Side-chain choices in a minibinder for a ThiS family protein

The target is a ThiS family protein from Neorhodopirellula pilleata, or possibly one domain of it.

Its sequence is: METKSSMKIPTNPSCRILVFGPQALTLQANEALVSNVEFPIRVSDMISELVRQYPALEPSIAVSRLAVNQEFAAPESLIEADDEVALIGLISGG

The site spans strands carrying Leu18, Phe20, Arg65, Ala67, Ala86 and Ile88, bordered by loops that include Gly21, Gln70, Glu71, Phe72, Leu90 and Ile91.

We start from this 69-residue binder: MTEEEFAELFRKFLRENGMGKPEGLPPFADVMFFVYLQEEEGISEKEALKLLIKFKKVILRIMEEIRSQ

The two are predicted to dock like this:
């Protein structure tokens, strides 16, 4: 039986998420790298994967929001590979 | 708002809130400044978010400068 396993298959890309607020303390970093992401991905799914890869974020994630291309994004919105993504750790009514 | 105006305003905010020294600088000073922009400068949430992200390098530079004192 012959296979084509000799060809290299690219790994899925990573998403670099800029981190603001108390989550930066939790991560001890100003960014989180979410590995093995298949784009496009829903905001809600990115949040779930972020917590799966960084379980320490779970207690604070409910009060966090993702911004995509400098605008807060709905949970069902899609993130593309070249989008700028930020995690904002404080949600206030303004 | 220019980068220099943003930097001056952030430094002013830090000084006024006792965050100009390492022991007084919380890791979430950036989000506190996000709120300050809205409450004290009257900037909309949407515009304050854009400024926060646009000038993240300025925020990081100033916070690191303080932490290194």
């Amino acid at each position: 039986m012959e296979t084509k396993s000799s060809m290299k298959i690219p790994t899925n890309p990573s998403c670099r998420i800029l981190v603001f607020g108390p989550q930066a303390l939790t991560l001890q970093a100003n960014e989180a790298l979410v590995s093995n992401v298949e784009f496009p991905i829903r905001v809600s799914d990115m949040i779930s994967e972020l917590v799966r890869q960084y379980p320490a974020l779970e207690p604070s994630i409910a009060v966090s929001r993702l911004a995509v291309n400098q605008e807060f994004a709905a949970p069902e919105s899609l993130i593309e590979a070249d989008d700028e993504v930020a995690l904002i750790g404080l949600i206030s009514g303004g | 708002m220019t980068e220099e105006e943003f930097a001056e305003l952030f430094r002013k905010f830090l000084r006024e809130n006792g965050m100009g020294k390492p022991e007084g600088l919380p890791p979430f000073a950036d989000v506190m400044f996000f709120v300050y922009l809205q409450e004290e400068e009257g900037i909309s949430e949407k515009e304050a978010l854009k400024l926060l992200i646009k000038f993240k390098k300025v925020i990081l530079r100033i916070m690191e400068e303080i932490r290194s004192q």

The binder meets the site with its second and third helices and a loop. Each candidate is made from the best design so far, the working design, and compared with it. All structures, and all judgments of whether binding rises, falls or holds, come from computation rather than measurement.

We begin with p.Leu49Arg. In the binder's third helix, Leu49 nestles among the target's Ala67, Gln70, Glu71, Phe72 and Ile88. Predicted affinity decreases sharply, and no reliable binding arrangement emerges. A long, charged side chain probably suits this largely nonpolar hollow poorly.

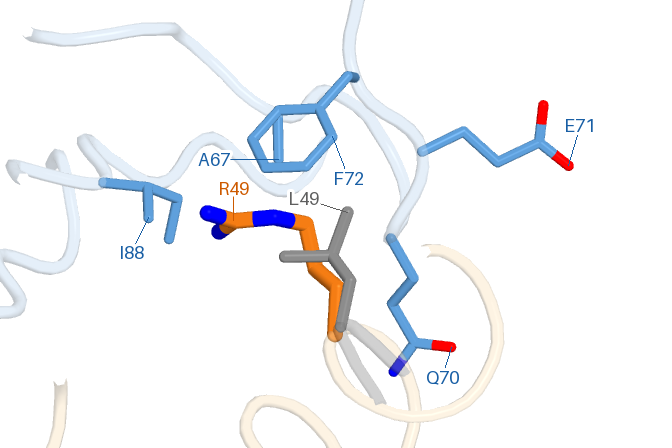
The p.Leu49Arg candidate laid onto the earlier pose, with the old side chain gray, the new one orange, and target residues, including Ala67, Phe72 and Ile88, blue. Each close-up shows one of several predicted models, with close polar atoms joined by dashes; the discussion ignores those that don't recur across predictions.

Next come p.Asp30Phe and p.Leu52Val together. Asp30, in the second helix, and Leu52, in the third, both touch target Phe20, and Asp30 hydrogen-bonds to the backbone of target Gly21. The pair is computed to be strongly unfavorable, leaving the binder's placement uncertain. Phenylalanine's side chain cannot make that bond and valine has less reach, but we cannot separate their effects.

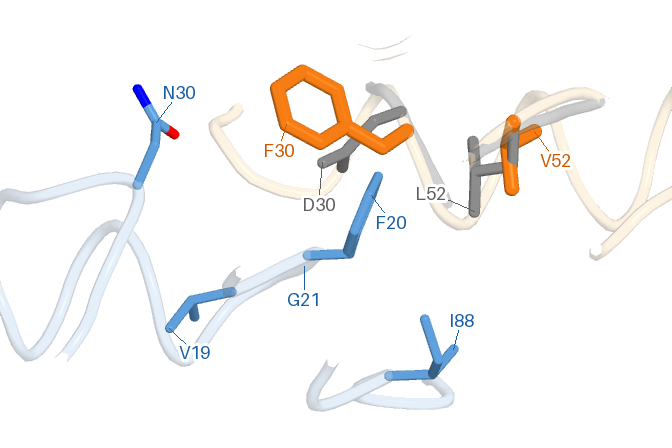
Substitutions p.Asp30Phe and p.Leu52Val near target Phe20, Gly21 and Ile88.

With p.Leu52Phe alone, the leucine against target Phe20 becomes a ring. Predicted affinity decreases. The ring keeps that contact and adds target Ile88, but the binder's Val31 and Ile53 both lose Phe20, suggesting that it displaces its neighbors.

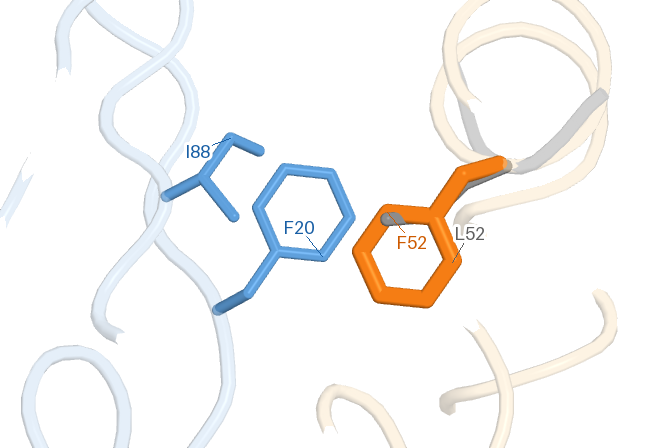
Substitution p.Leu52Phe with target Phe20 and Ile88.

Now consider p.Asp30Ser with p.Glu45Thr. Asp30 holds the bond to target Gly21, while Glu45, in the third helix, rests on target Phe72. The combination is expected to reduce affinity greatly. Thr45 still meets Phe72, but Ser30 only grazes target Phe20 and Gly21. The missing hydrogen bond is a plausible cause, though neither change is isolated.

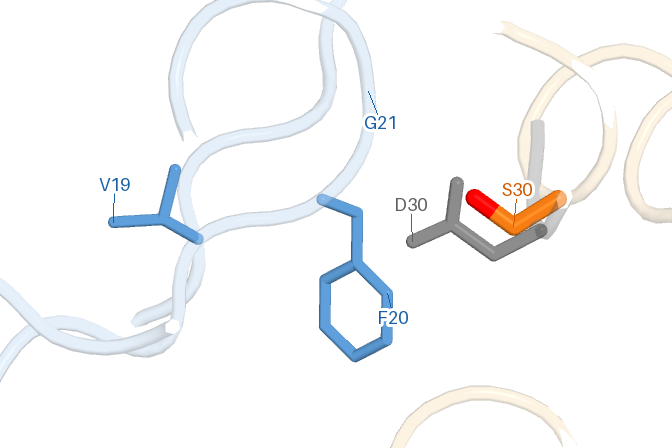
Substitution p.Asp30Ser beside target Val19, Phe20 and Gly21.

The following candidate combines p.Glu45Asp and p.Leu49Phe, replacing two residues that touch target Phe72. Predicted affinity decreases steeply. Asp45 forms a salt bridge with target Arg65, while Phe49 trades the target's Gln70 and Glu71 for Phe20 and Ala86. The ring may disturb the fit by more than a salt bridge can repay.

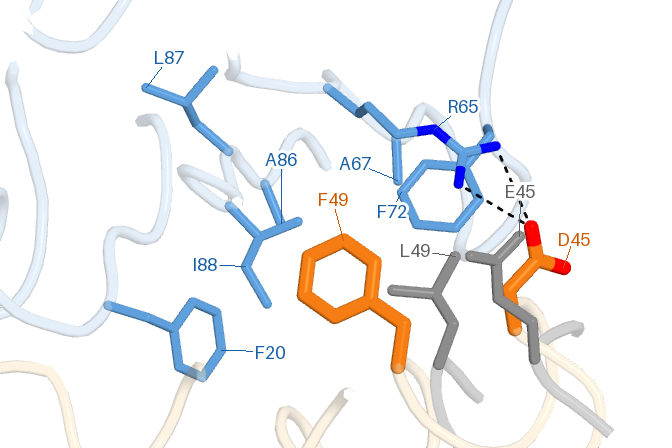
Substitutions p.Leu49Phe and p.Glu45Asp among target Phe20, Arg65, Ala67, Phe72 and Ile88.

In p.Glu45Gln, the glutamate lying on target Phe72 loses its charge but keeps its length. Predicted affinity is essentially unchanged, and we keep glutamate. Gln45 also touches Phe72, so the charge seems dispensable.

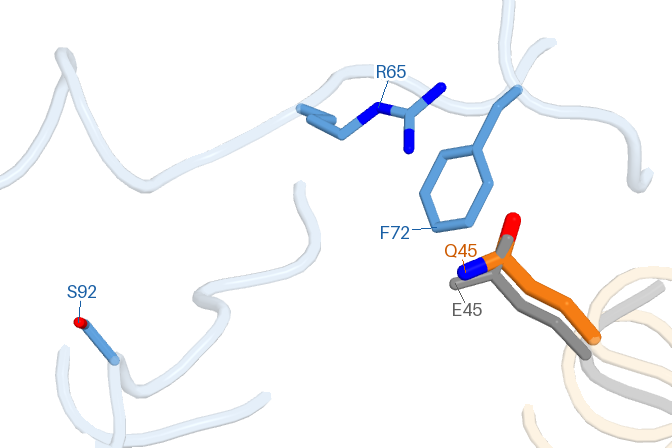
Substitution p.Glu45Gln near target Arg65 and Phe72.

We then pair p.Glu45Tyr with p.Lys50Ile, third-helix positions that contact target Phe72 and Gln70, respectively. This is computed to be highly unfavorable, and the complex cannot be modelled with confidence. Either the bulky ring or the branched, nonpolar isoleucine could be responsible.

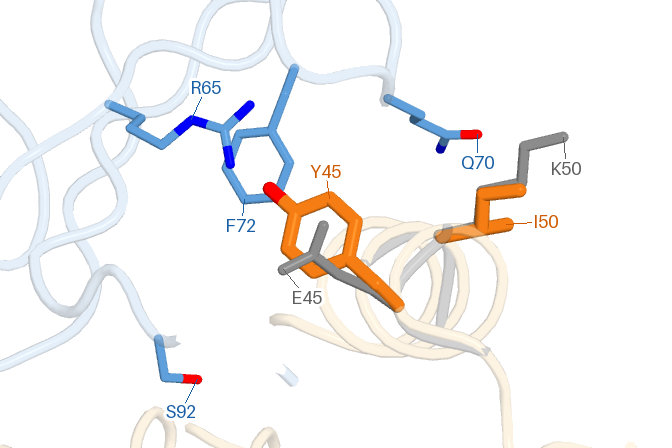
The p.Glu45Tyr and p.Lys50Ile candidate laid onto the earlier pose, with target Arg65, Gln70 and Phe72.

Another candidate joins p.Leu52Phe to p.Ile53Phe. Both original residues touch target Phe20, and Ile53 also reaches target Gln70 and Ala86. Predicted affinity stays about level, and the working design stands. Phe52 remains on Phe20, while Phe53 leaves it and spreads onto the target's Leu18, Ala67, Glu84 and Val85. Since p.Leu52Phe alone was unfavorable, this broader packing may compensate for it.

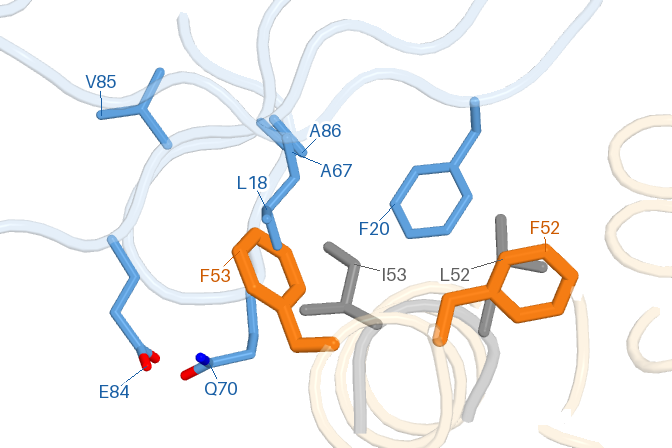
Substitutions p.Ile53Phe and p.Leu52Phe with target Leu18, Phe20, Ala67, Gln70 and Ala86.

Now we take p.Phe28Leu with p.Lys56Arg. Phe28, in the binder's loop, touches target Gly21. Lys56, in the third helix, lies across target Leu18 and Phe20 and hydrogen-bonds to the backbone of target Val19. Predicted affinity increases, and both substitutions enter the working design. Leu28 adds target Pro22, while Arg56 keeps the packing but loses the Val19 bond. Better loop contact or arginine's longer reach could explain the gain.

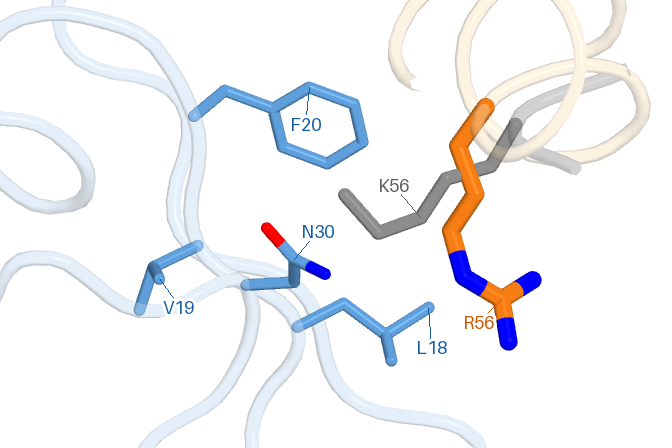
Substitution p.Lys56Arg with target Leu18, Val19, Phe20 and Asn30.

On this background, p.Leu49Met replaces the leucine in the hollow between the target's Ala67, Phe72 and Ile88. It is expected to reduce affinity substantially. Methionine touches the same residues, so the contacts offer no explanation. Leucine's compact, branched shape may matter as much as its hydrophobicity.

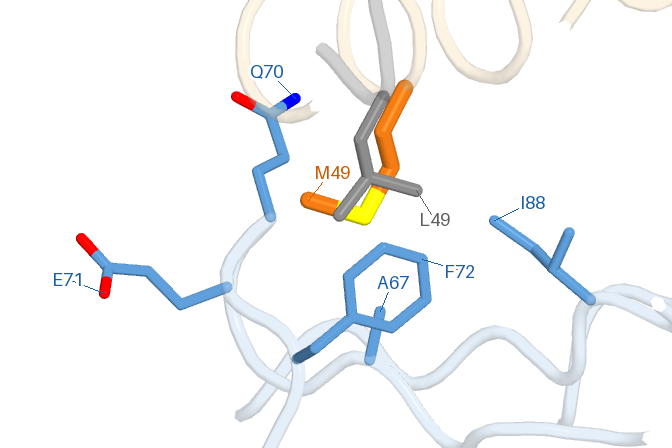
Substitution p.Leu49Met amid target Ala67, Gln70, Glu71, Phe72 and Ile88.

Next are p.Phe34Asp and p.Lys54Tyr. Phe34, in the second helix, now leans on target Phe72 and Leu90, while Lys54, in the third, just brushes target Gln70. Predicted affinity decreases markedly. Asp34 makes no lasting contact, and Tyr54 stays marginal. Exchanging a packed ring for a charge is the likelier cause, although it is not tested alone.

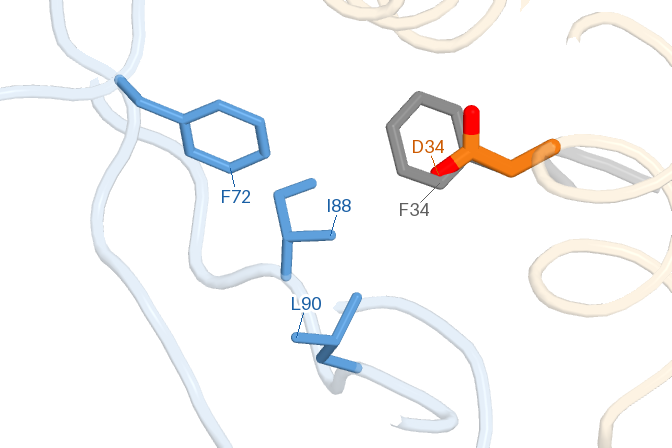
Substitution p.Phe34Asp near target Phe72, Ile88 and Leu90.

With p.Lys50Leu, we change a lysine that only skims target Gln70 in the working design. The substitution is computed to be very unfavorable. Leu50 settles against Gln70, but the binder's Leu49 loses it. This polar rim may suit a flexible, polar side chain better, which would also fit the earlier candidate containing Ile50.

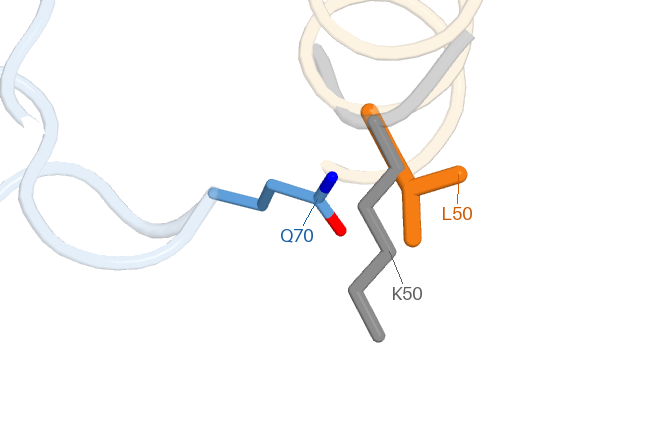
Substitution p.Lys50Leu beside target Gln70.

Then come p.Leu49Phe and p.Ile53Thr, replacing neighbors that together cover the target's Phe20, Ala67, Ala86 and Ile88, among others. Predicted affinity decreases heavily, and no dependable docked structure results. Enlarging one while making the other smaller and more polar probably spoils their joint fit.

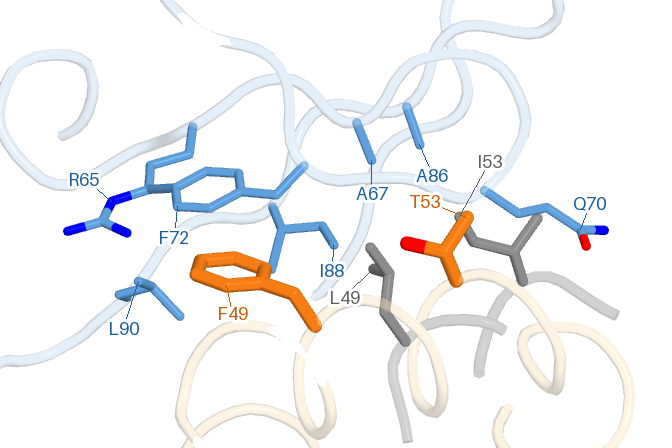
Substitutions p.Leu49Phe and p.Ile53Thr near target Ala67, Gln70, Phe72, Ala86 and Ile88.

Back in the binder's loop, p.Leu28Tyr replaces the leucine touching target Gly21 and Pro22. This is expected to enhance affinity, and it is carried forward. Tyr28 keeps both contacts and extends to target Ile91, while the binder's Val31 gains target Gly89. The longer aromatic side chain seems to bridge two stretches of the target's surface.

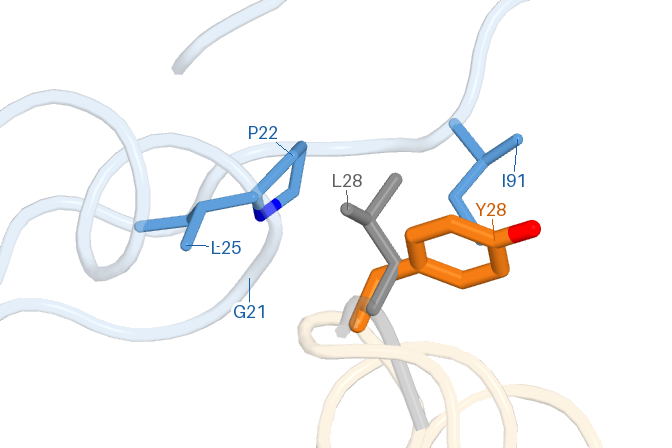
Substitution p.Leu28Tyr with target Gly21, Pro22, Leu25 and Ile91.

In p.Val35Glu, we alter a second-helix valine with no persistent target contact. The change is computed to be about neutral and is not kept. The binder's Arg56 gains a salt bridge with target Glu31, but Glu35 itself stays clear of the target, which probably explains the tolerance.

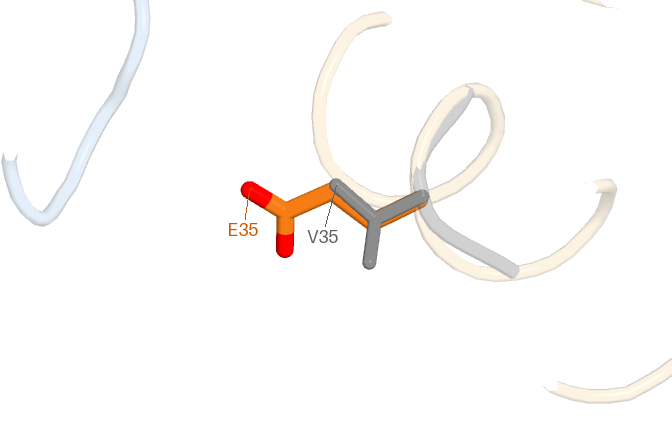
Substitution p.Val35Glu, with no target residue close enough to be drawn.

Now p.Leu49Phe appears by itself, at the leucine enclosed by the target's Ala67, Gln70, Glu71, Phe72 and Ile88. Predicted affinity decreases by a wide margin. The ring keeps all but Glu71, yet the binder's Tyr28 loses target Gly21 and Pro22, and Val31 loses target Phe20. Extra bulk here apparently shifts distant parts of the interface.

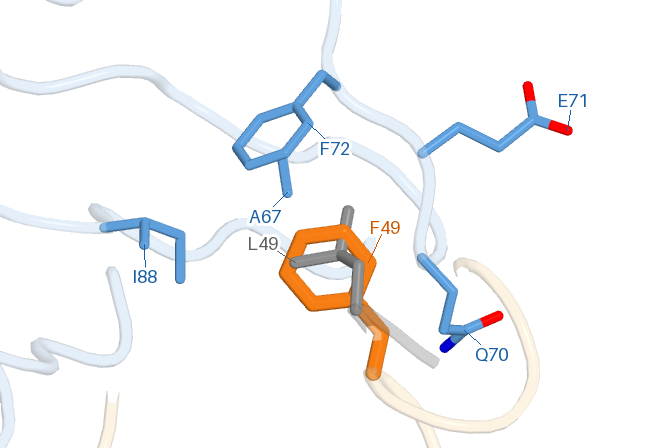
Substitution p.Leu49Phe among target Ala67, Gln70, Glu71, Phe72 and Ile88.

With p.Lys54Arg, we revisit the lysine at the fringe of target Gln70. Predicted affinity holds roughly steady, and lysine stays. Arginine makes equally faint contact, as suits a conservative change at a peripheral position.

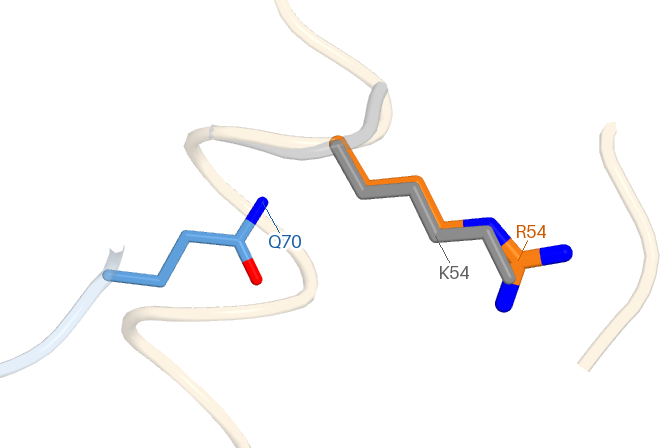
Substitution p.Lys54Arg near target Gln70.

In p.Asp30Asn, we neutralize the aspartate that touches target Phe20 and bonds to the backbone of target Gly21. The change is expected to reduce affinity. Both interactions survive, but the binder's Arg56 loses a hydrogen bond to the backbone of the target's own Asn30. The carboxylate may be a stronger acceptor or may help position that arginine.

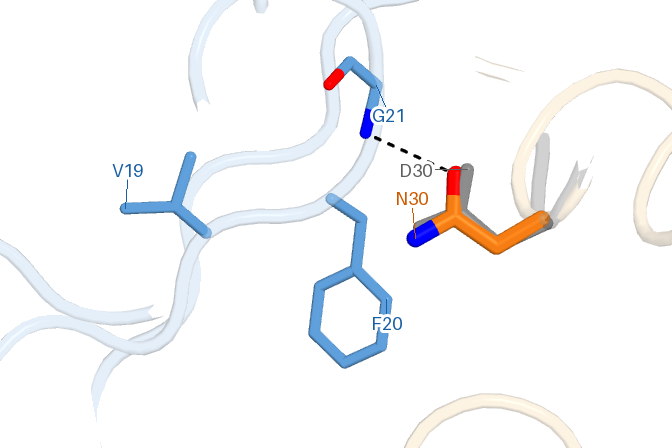
Substitution p.Asp30Asn with target Val19, Phe20 and Gly21.

The best design overall carries p.Phe28Tyr and p.Lys56Arg relative to the start. Its predicted affinity is far higher, and its interface is modelled with confidence.

Its sequence is: MTEEEFAELFRKFLRENGMGKPEGLPPYADVMFFVYLQEEEGISEKEALKLLIKFRKVILRIMEEIRSQ

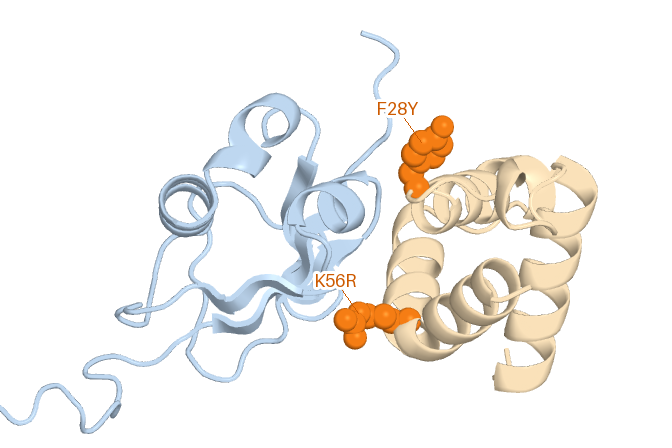
The whole final complex, with the target pale blue, the binder pale orange, and the p.Phe28Tyr and p.Lys56Arg side chains as orange spheres.

So what does this target want? The predictions favor a closely fitted nonpolar core. Binder position 49 needs leucine in the hollow by target Ala67, Phe72 and Ile88, with Val31, Leu52 and Ile53 covering target Phe20, and Phe34 against target Phe72 and Leu90. They favor tyrosine at binder position 28, spanning target Gly21, Pro22 and Ile91, and aspartate at 30, bonded to the target backbone. Arginine at 56 lies over target Leu18 and Phe20, though its benefit is never isolated.

At the rim, the predictions favor keeping the binder's Lys50. Its Glu45 and Lys46 pair with target Arg65 and Glu71 in the final model, although glutamine served about as well at 45 in the starting design. Binder positions 35 and 54 tolerate glutamate and arginine, respectively. The changes to avoid are arginine, methionine or phenylalanine at 49, leucine at 50, a lone phenylalanine substitution at 52, loss of the carboxylate at 30, and probably a charge at 34.